The target is an exonuclease from Thermoprotei, an enzyme that trims nucleic acid chains from their ends; the sequence shown may be only one domain of it.

Target sequence: MLAVLVHNISSAQRLIEIAKFIFNYTSQSKVQTLILSRTTGSAAQSGIPEISKLAYRHNRSVLIVNEIEEAIELVKPDKVFIAATSIKPSIKVDEIVSFIKKHRVLLVFPGSEEAFSKHDLTLGLPFSIEGINEKIGVVPYISIILHEIVKQLN

The site has two faces. One is a helix rich in acid, with E69, E70 and E73 around the greasy I72, and E67 in the loop just before it. The other runs from H119 through L121, T122 and L123 at the end of a second helix, over G124, and into the strand residues L125 and P126.

The binder is a nanobody, numbered straight along its chain. It reaches the site mainly with two loops, CDR1 (R27, S29 and neighbours) and CDR3 (roughly Y100 to Y111).

Starting binder sequence: QVQLQESGGGLVQAGGSLRLSCAAAGRTSGVKYMGWFRQAPGKEREFVGTMDRNDGTTYYADSVKGRFIISRDNAKNTVYLQMNSLKPEDTAVYYCAAGYTYPYDLQYMAYWGQGTQVTVSS

Here is the predicted structure of the unmutated complex.
Amino acid sequence: MLAVLVHNISSAQRLIEIAKFIFNYTSQSKVQTLILSRTTGSAAQSGIPEISKLAYRHNRSVLIVNEIEEAIELVKPDKVFIAATSIKPSIKVDEIVSFIKKHRVLLVFPGSEEAFSKHDLTLGLPFSIEGINEKIGVVPYISIILHEIVKQLN
Amino acid sequence: QVQLQESGGGLVQAGGSLRLSCAAAGRTSGVKYMGWFRQAPGKEREFVGTMDRNDGTTYYADSVKGRFIISRDNAKNTVYLQMNSLKPEDTAVYYCAAGYTYPYDLQYMAYWGQGTQVTVSS
């Protein structure tokens, strides 16, 4: 089982693009739940209503929480992975794919360039793809990582 | 969102025993690991031991293995550290910690207690 969380997103346009990607592209990965934590700005005001309609049309769910810990408590994942470019050793995508096949996995993505506090980074295992981070844009960053995961699940 | 409160610290003679308690409050149901770190004067904070709250698996530092025993009372949301055969080198401030990710890395502990002093006299 795979759940995806986007943390600290403020742009309705970016949120809608992410949801369109996840709900249309990831059907093979069976991403059932899109989770949003600390959503602000136009993402909260107009983005959430739009992606709720998209989720309904795709027979999927959206979960809105204040903090990542609330998502962990509600989803009860066996593993939490955070897409971060920290200087600490990160787990590779191949290992994440192995866990998804056998366990409940929560993938946590940044909704902005500096989405995560030090506290947030304690909540899961960091991972990244070499040469890629959220500075290429949040939407392409999430899309590239999910594409790699979905490709390996098949 | 998780508050940790230690108790049970104090002064004890070498070879003696002491039991520490850590009560957890707040949003605890998602927390995977709870346990103990310690910091001796002039030293870095170090791992002592933790418990996986789901299956009860315990993890111990080599320096305390066989002497210290972690147990729990789920009804009270409390973790205990039974410290036996205490040595002067066990003297430290003992911190309760809670985390989601790894049982033994302080960098992955999301919440910390205020600490309780344990002093082992020779």
């Amino acid at each position: 089982m795979l759940a995806v969380l986007v943390h600290n997103i403020s742009s309705a346009q970016r949120l809608i693009e992410i949801a369109k990607f996840i709900f249309n592209y990831t059907s093979q990965s069976k991403v059932q739940t899109l989770i949003l934590s600390r959503t602000t700005g136009s993402a909260a005001q107009s983005g959430i209503p739009e992606i709720s309609k998209l989720a309904y049309r795709h027979n999927r769910s959206v979960l809105i929480v204040n903090e990542i810990e609330e998502a962990i408590e509600l989803v009860k994942p066996d593993k939490v992975f955070i897409a971060a470019t920290s200087i600490k050793p990160s787990i590779k995508v191949d290992e994440i794919v192995s866990f998804i096949k056998k366990h409940r996995v929560l993938l946590v993505f940044p909704g902005s360039e500096e989405a995560f506090s030090k506290h947030d980074l304690t909540l899961g295992l960091p991972f990244s793809i070499e040469g890629i981070n959220e500075k290429i844009g949040v939407v392409p960053y999430i899309s590239i990582i999910l594409h790699e995961i979905v490709k390996q699940l098949n | 969102q998780v508050q940790l409160q230690e108790s049970g610290g104090g002064l004890v003679q070498a070879g003696g025993s002491l039991r520490l308690s850590c009560a957890a409050a707040g949003r605890t149901s998602g927390v995977k690991y709870m346990g103990w770190f310690r910091q001796a004067p002039g030293k870095e904070r170090e791992f002592v031991g933790t418990m996986d709250r789901n299956d009860g698996t315990t993890y111990y530092a080599d320096s305390v293995k066989g002497r210290f025993i972690i147990s729990r009372d789920n009804a009270k949301n409390t973790v205990y550290l039974q410290m036996n055969s205490l040595k002067p080198e066990d003297t430290a401030v003992y911190y309760c910690a809670a985390g989601y990710t790894y049982p033994y890395d302080l960098q992955y502990m999301a919440y910390w207690g205020q600490g309780t002093q344990v002093t082992v006299s020779s």

All the structures, and the verdicts drawn from them at the interface, are computed; none is a measurement. Each mutation is made on the baseline, the best design so far, and is kept only if it is predicted to improve on it.

## Y108E

**Problem:** True or false: Y to E at position 108, in CDR3, makes the binder a weaker predicted binder of the target.

**Solution:** True, much weaker by prediction, so the baseline stands. In the baseline, Y108 rests its ring against the target's P126. The model cannot place E108 with any confidence. A likely reason is that a negative charge gains nothing beside a greasy proline.

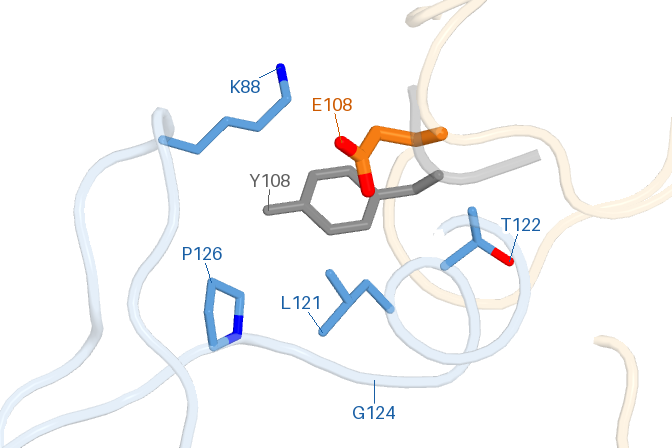
Y to E at position 108, with the old side chain in gray, the new one in orange and target residues including T122 and P126 in blue. In every panel, a dashed line is a polar contact in that particular model; the text follows the consensus of the predictions, so the two can differ.

## T101G

**Problem:** Should I expect T to G at position 101, in CDR3, to boost binding?

**Solution:** No, expect a decline; the baseline is unchanged. The side chain of T101 hydrogen-bonds to the target's backbone at T122 and G124, and it also lies against G124 and L125. Glycine has no side chain to do either, and G101 keeps only faint contact with K79, G124 and L125. Losing those bonds probably accounts for the drop.

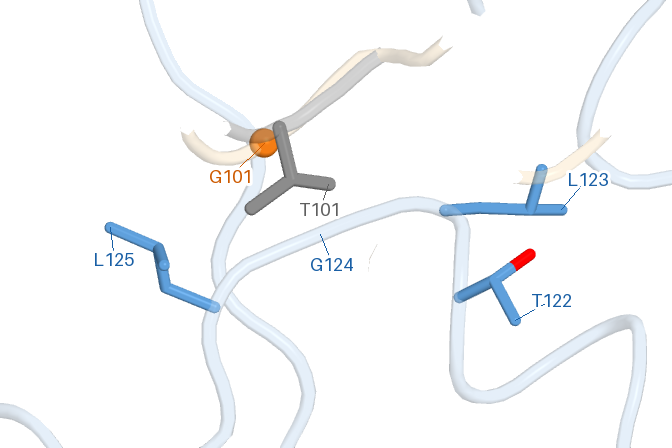
T to G at position 101, near the target's T122, L123, G124 and L125.

## Q107E

**Problem:** Is predicted binding to the target enhanced by the Q to E variant at position 107, in CDR3?

**Solution:** No, it is essentially unaltered, and the baseline stays. Q107 only grazes T122. E107 forms a salt bridge with the target's K88, and the neighbouring Y108 now touches T122 as well. Opposite charges do attract, but the cost of stripping water from them may cancel the gain.

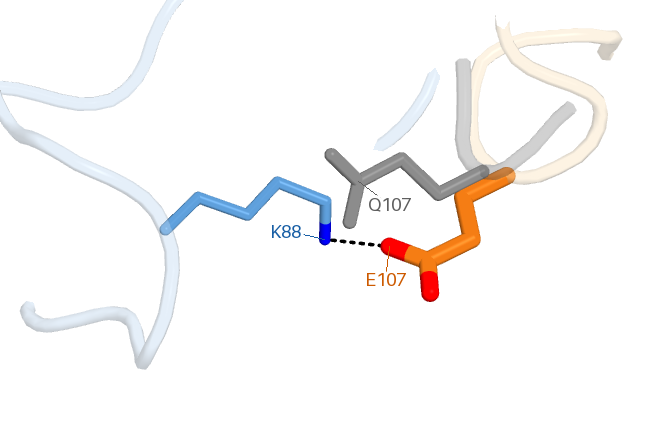
Q to E at position 107, with the target's K88.

## Y108F

**Problem:** Does the Y to F variant at position 108 retain less predicted affinity for the target than the baseline?

**Solution:** No, it should retain about the same, so the baseline remains. The mutation removes only the ring's hydroxyl. F108 still covers P126 and adds L125. Elsewhere, T101 gains a bond to the backbone of L123, while A110 loses its backbone bond to H119. The hydroxyl at 108 appears to be dispensable.

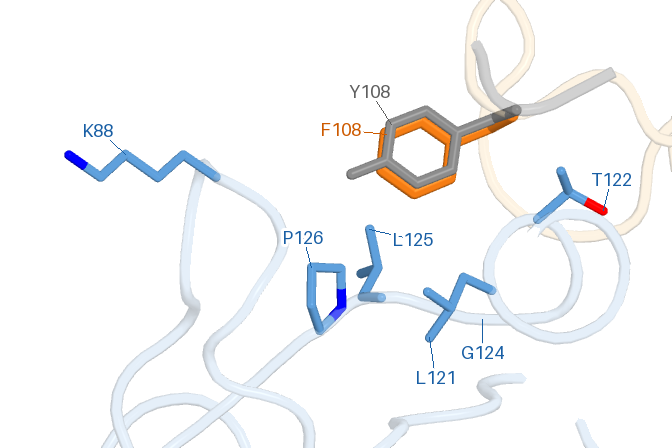
Y to F at position 108, beside target residues including L125 and P126.

## Y111R

**Problem:** Is binding lost with Y to R at position 111, at the far end of CDR3?

**Solution:** Yes, binding is predicted to decline, and the baseline holds. Y111 hydrogen-bonds to the target's E69 and lies against H119. R111 keeps to H119, now with a hydrogen bond, but the bond to E69 is gone. S29 also loses its bond to E73, and T101 loses both of its backbone bonds, touching V80 instead. The missing link to E69 is a plausible cause, though the disturbance is wide.

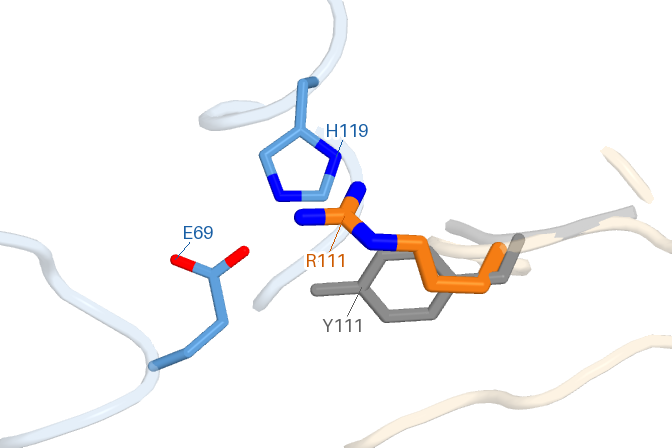
Y to R at position 111, with the target's E69 and H119.

## A110S

**Problem:** True or false: A to S at position 110, in CDR3, makes the binder a weaker predicted binder.

**Solution:** False, it is predicted to become a stronger one, and this variant is the new baseline. A110 offers the target only its backbone, which hydrogen-bonds to H119. S110 keeps that bond and adds another to T122, while Y108 now touches T122 too. A small hydroxyl probably suits this polar spot.

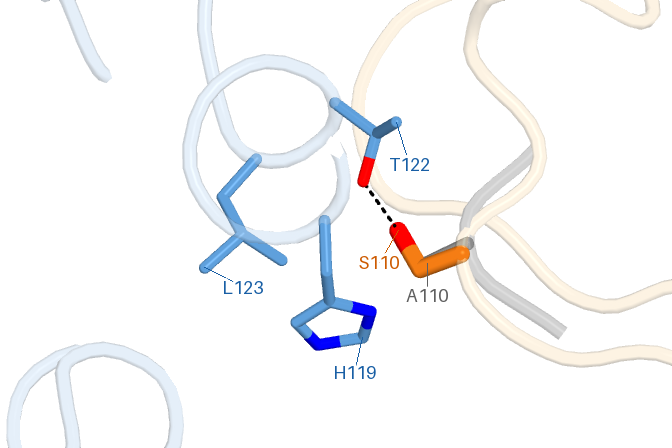
A to S at position 110, near the target's H119, T122 and L123.

## L106P

**Problem:** Should I expect L to P at position 106, in CDR3, to boost binding?

**Solution:** No, expect no real change; the baseline, now carrying S110, stays. Neither L106 nor P106 makes steady contact with the target, which fits the flat result.

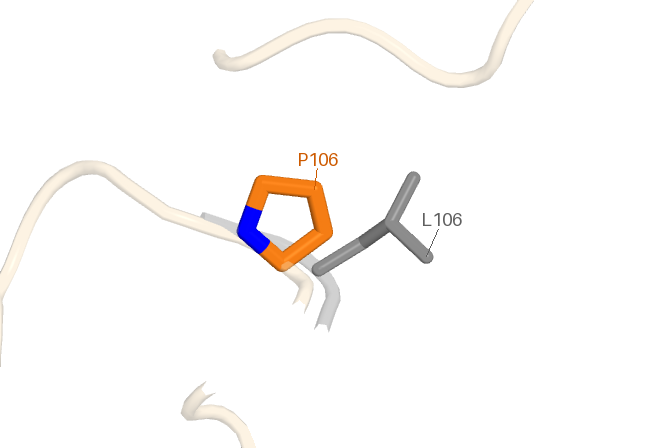
L to P at position 106, with no target residue close enough to draw.

## S110M

**Problem:** Is predicted binding enhanced by the S to M variant at position 110?

**Solution:** No, it is greatly diminished, so S110 stays. S110 holds H119 through its backbone and also bonds to T122. M110 cannot be placed confidently. Methionine is long, greasy and unable to replace the hydroxyl's bond, so both size and polarity probably count against it.

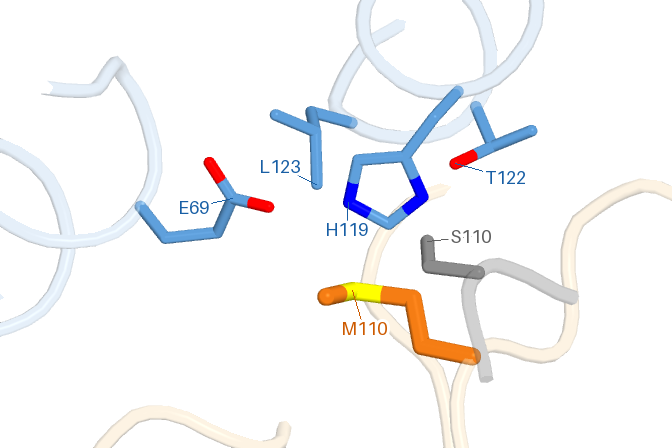
S to M at position 110, with the target's E69, H119, T122 and L123.

## M109N

**Problem:** Does the M to N variant at position 109, in CDR3, retain less predicted affinity than the baseline?

**Solution:** Yes, far less, and M109 is kept. Yet M109 has only a glancing contact with T122, and N109 has nothing steady. T101 also loses its bonds to the backbone of T122 and G124. These contacts alone hardly explain so large a fall; perhaps the greasy side chain matters more within the binder than against the target.

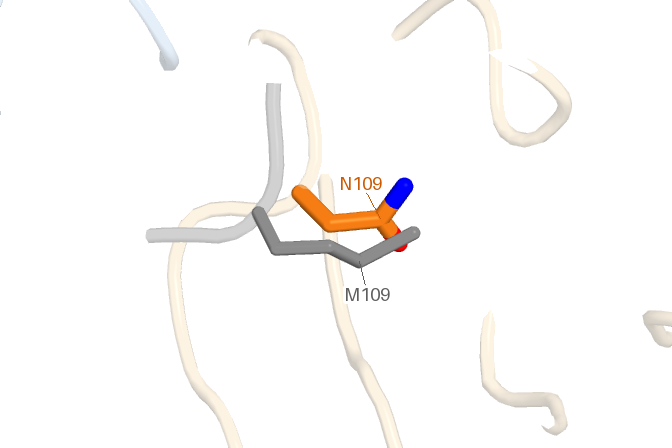
M to N at position 109, with no target residue close enough to draw.

## Q107N

**Problem:** Is binding lost with Q to N at position 107?

**Solution:** No, it is predicted to be preserved, with no gain to change the baseline. Both side chains only brush T122. Asparagine carries the same amide on a shorter stem, and so little contact leaves little to lose.

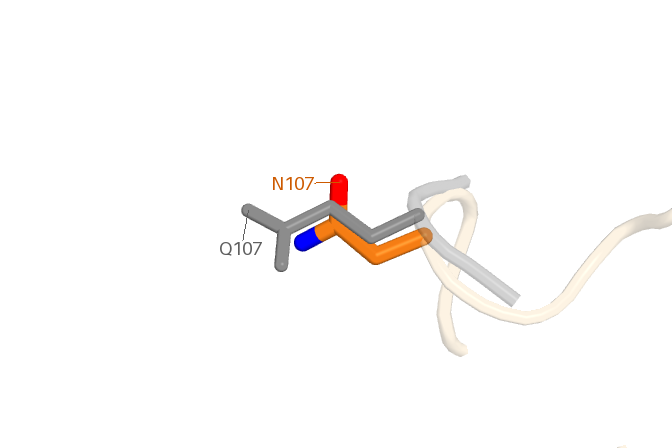
Q to N at position 107, with no target residue close enough to draw.

## Y108S

**Problem:** True or false: Y to S at position 108 makes the binder a weaker predicted binder.

**Solution:** False; predicted binding scarcely shifts, and the baseline stays. Y108 lies against T122 and P126, whereas S108 only skims T122. T101 loses both backbone bonds as well, so the contacts would suggest a loss that the prediction does not show. Since this variant gives up the ring without penalty, the trouble with glutamate here was more likely its charge.

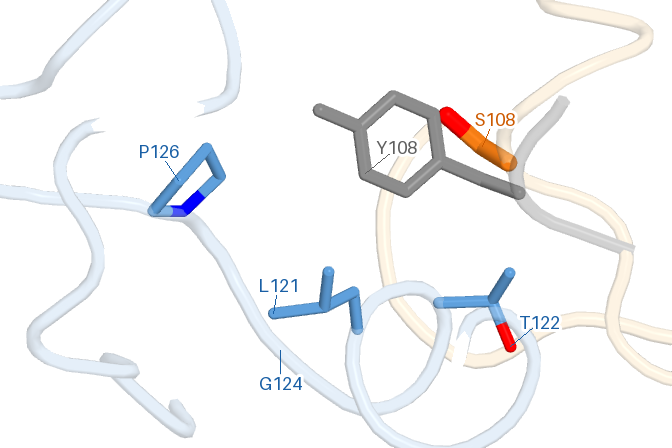
Y to S at position 108, beside the target's L121, T122, G124 and P126.

## Y100M

**Problem:** Should I expect Y to M at position 100, at the start of CDR3, to boost binding?

**Solution:** No, expect a steep decline; Y100 stays. Both side chains cover the same target residues, E69, I72 and L123. Around M100, however, R27 no longer lies against E73 and T101 drops its two backbone bonds, while T101 gains contact with V80 and Y108 with L125. Methionine is greasy but not aromatic, so a flat ring may simply fill this spot better.

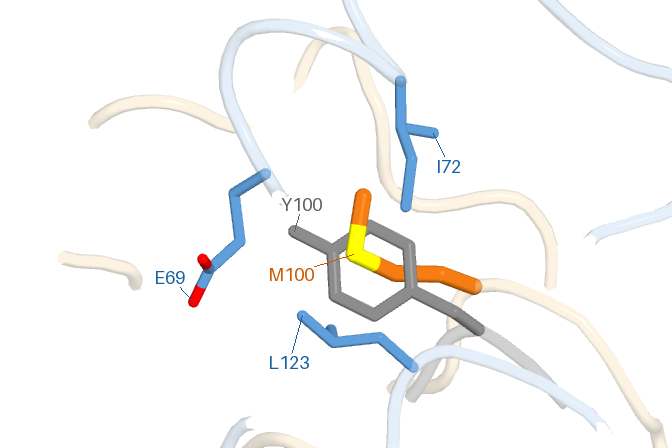
Y to M at position 100, over the target's E69, I72 and L123.

## Y111F

**Problem:** Is predicted binding enhanced by the Y to F variant at position 111?

**Solution:** No, it is strongly diminished, and the baseline keeps Y111. F111 still lies against H119, but without the hydroxyl it has no hydrogen bond to E69. As the ring remains, the lost bond is the likely reason.

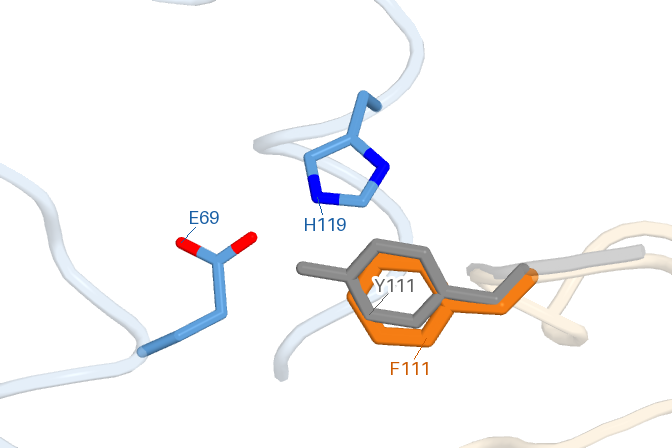
Y to F at position 111, with the target's E69 and H119.

## G30P

**Problem:** Does the G to P variant at position 30, in CDR1, retain less predicted affinity than the baseline?

**Solution:** Yes, much less, so G30 stays. This happens despite added contact: G30 just grazes I72, while P30 presses against both I72 and E73. Proline is rigid where glycine is flexible, so the loop may pay for that contact in strain.

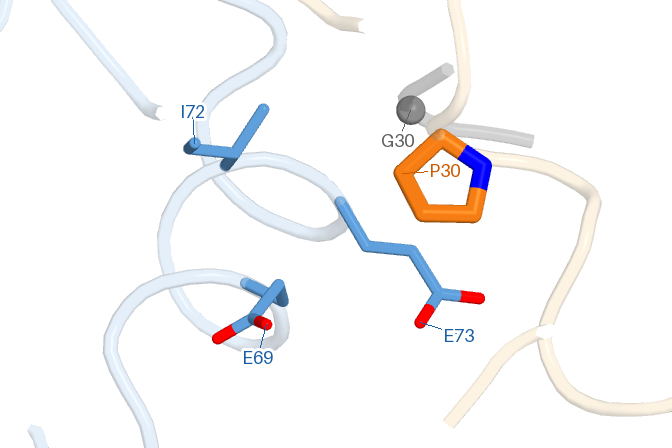
G to P at position 30, near the target's E69, I72 and E73.

## Y111Q

**Problem:** Is binding lost with Y to Q at position 111?

**Solution:** Yes, a large decline is predicted, and the baseline stands. Y111 bonds to E69 and covers H119; Q111 has no reliable placement. Glutamine is polar but has no ring, and polarity alone seems not to be enough.

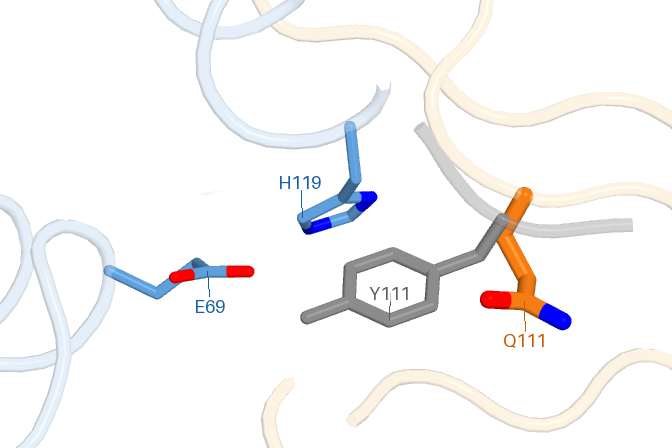
Y to Q at position 111, with the target's E69 and H119.

## Y102D

**Problem:** True or false: Y to D at position 102, in CDR3, makes the binder a weaker predicted binder.

**Solution:** False, it is predicted to become a stronger one, and D102 joins the baseline. Y102 lies against L125, but D102 makes no steady contact with the target. The contacts therefore do not explain the gain.

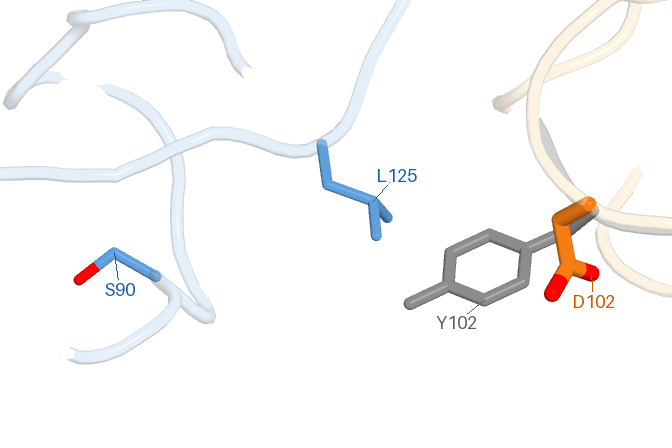
Y to D at position 102, with the target's S90 and L125.

## The resulting design

The best design overall carries two mutations, A110S and Y102D, and is predicted to bind far better than the start.

Final binder sequence: QVQLQESGGGLVQAGGSLRLSCAAAGRTSGVKYMGWFRQAPGKEREFVGTMDRNDGTTYYADSVKGRFIISRDNAKNTVYLQMNSLKPEDTAVYYCAAGYTDPYDLQYMSYWGQGTQVTVSS

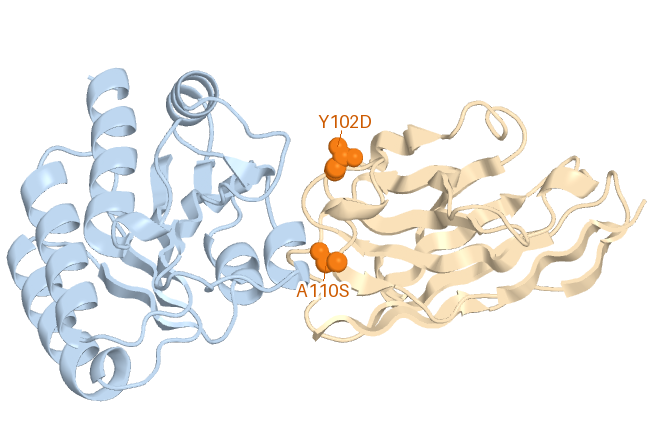
The whole final complex, with the target in pale blue, the binder in pale orange and the side chains that differ from the start as orange spheres.

## What this target wants from a binder

The predictions favor a tyrosine at position 111, with both a ring for H119 and a hydroxyl for E69: arginine, phenylalanine and glutamine all fare worse. They favor a tyrosine at 100 over I72 and L123, though methionine is the only alternative tried. At 110 they favor a small polar side chain that can reach T122, and not a long greasy one.

Threonine at 101 beats glycine, apparently by bonding to the target's backbone, yet the serine variant at 108 loses those same bonds at no predicted cost. In CDR1, R27 forms salt bridges with E70 and E73 in the final model, and S29 bonds to E73. Neither was varied, but positive and polar groups make sense against this acidic helix.

Position 108 accepts tyrosine, phenylalanine or serine, but not glutamate. Positions 106 and 107 tolerate the changes tried and offer little leverage. Aspartate is favored at 102, for reasons the contacts leave open. The predictions also advise against proline at 30 and asparagine at 109: added contact does not guarantee a gain, and a residue that scarcely meets the target can still matter.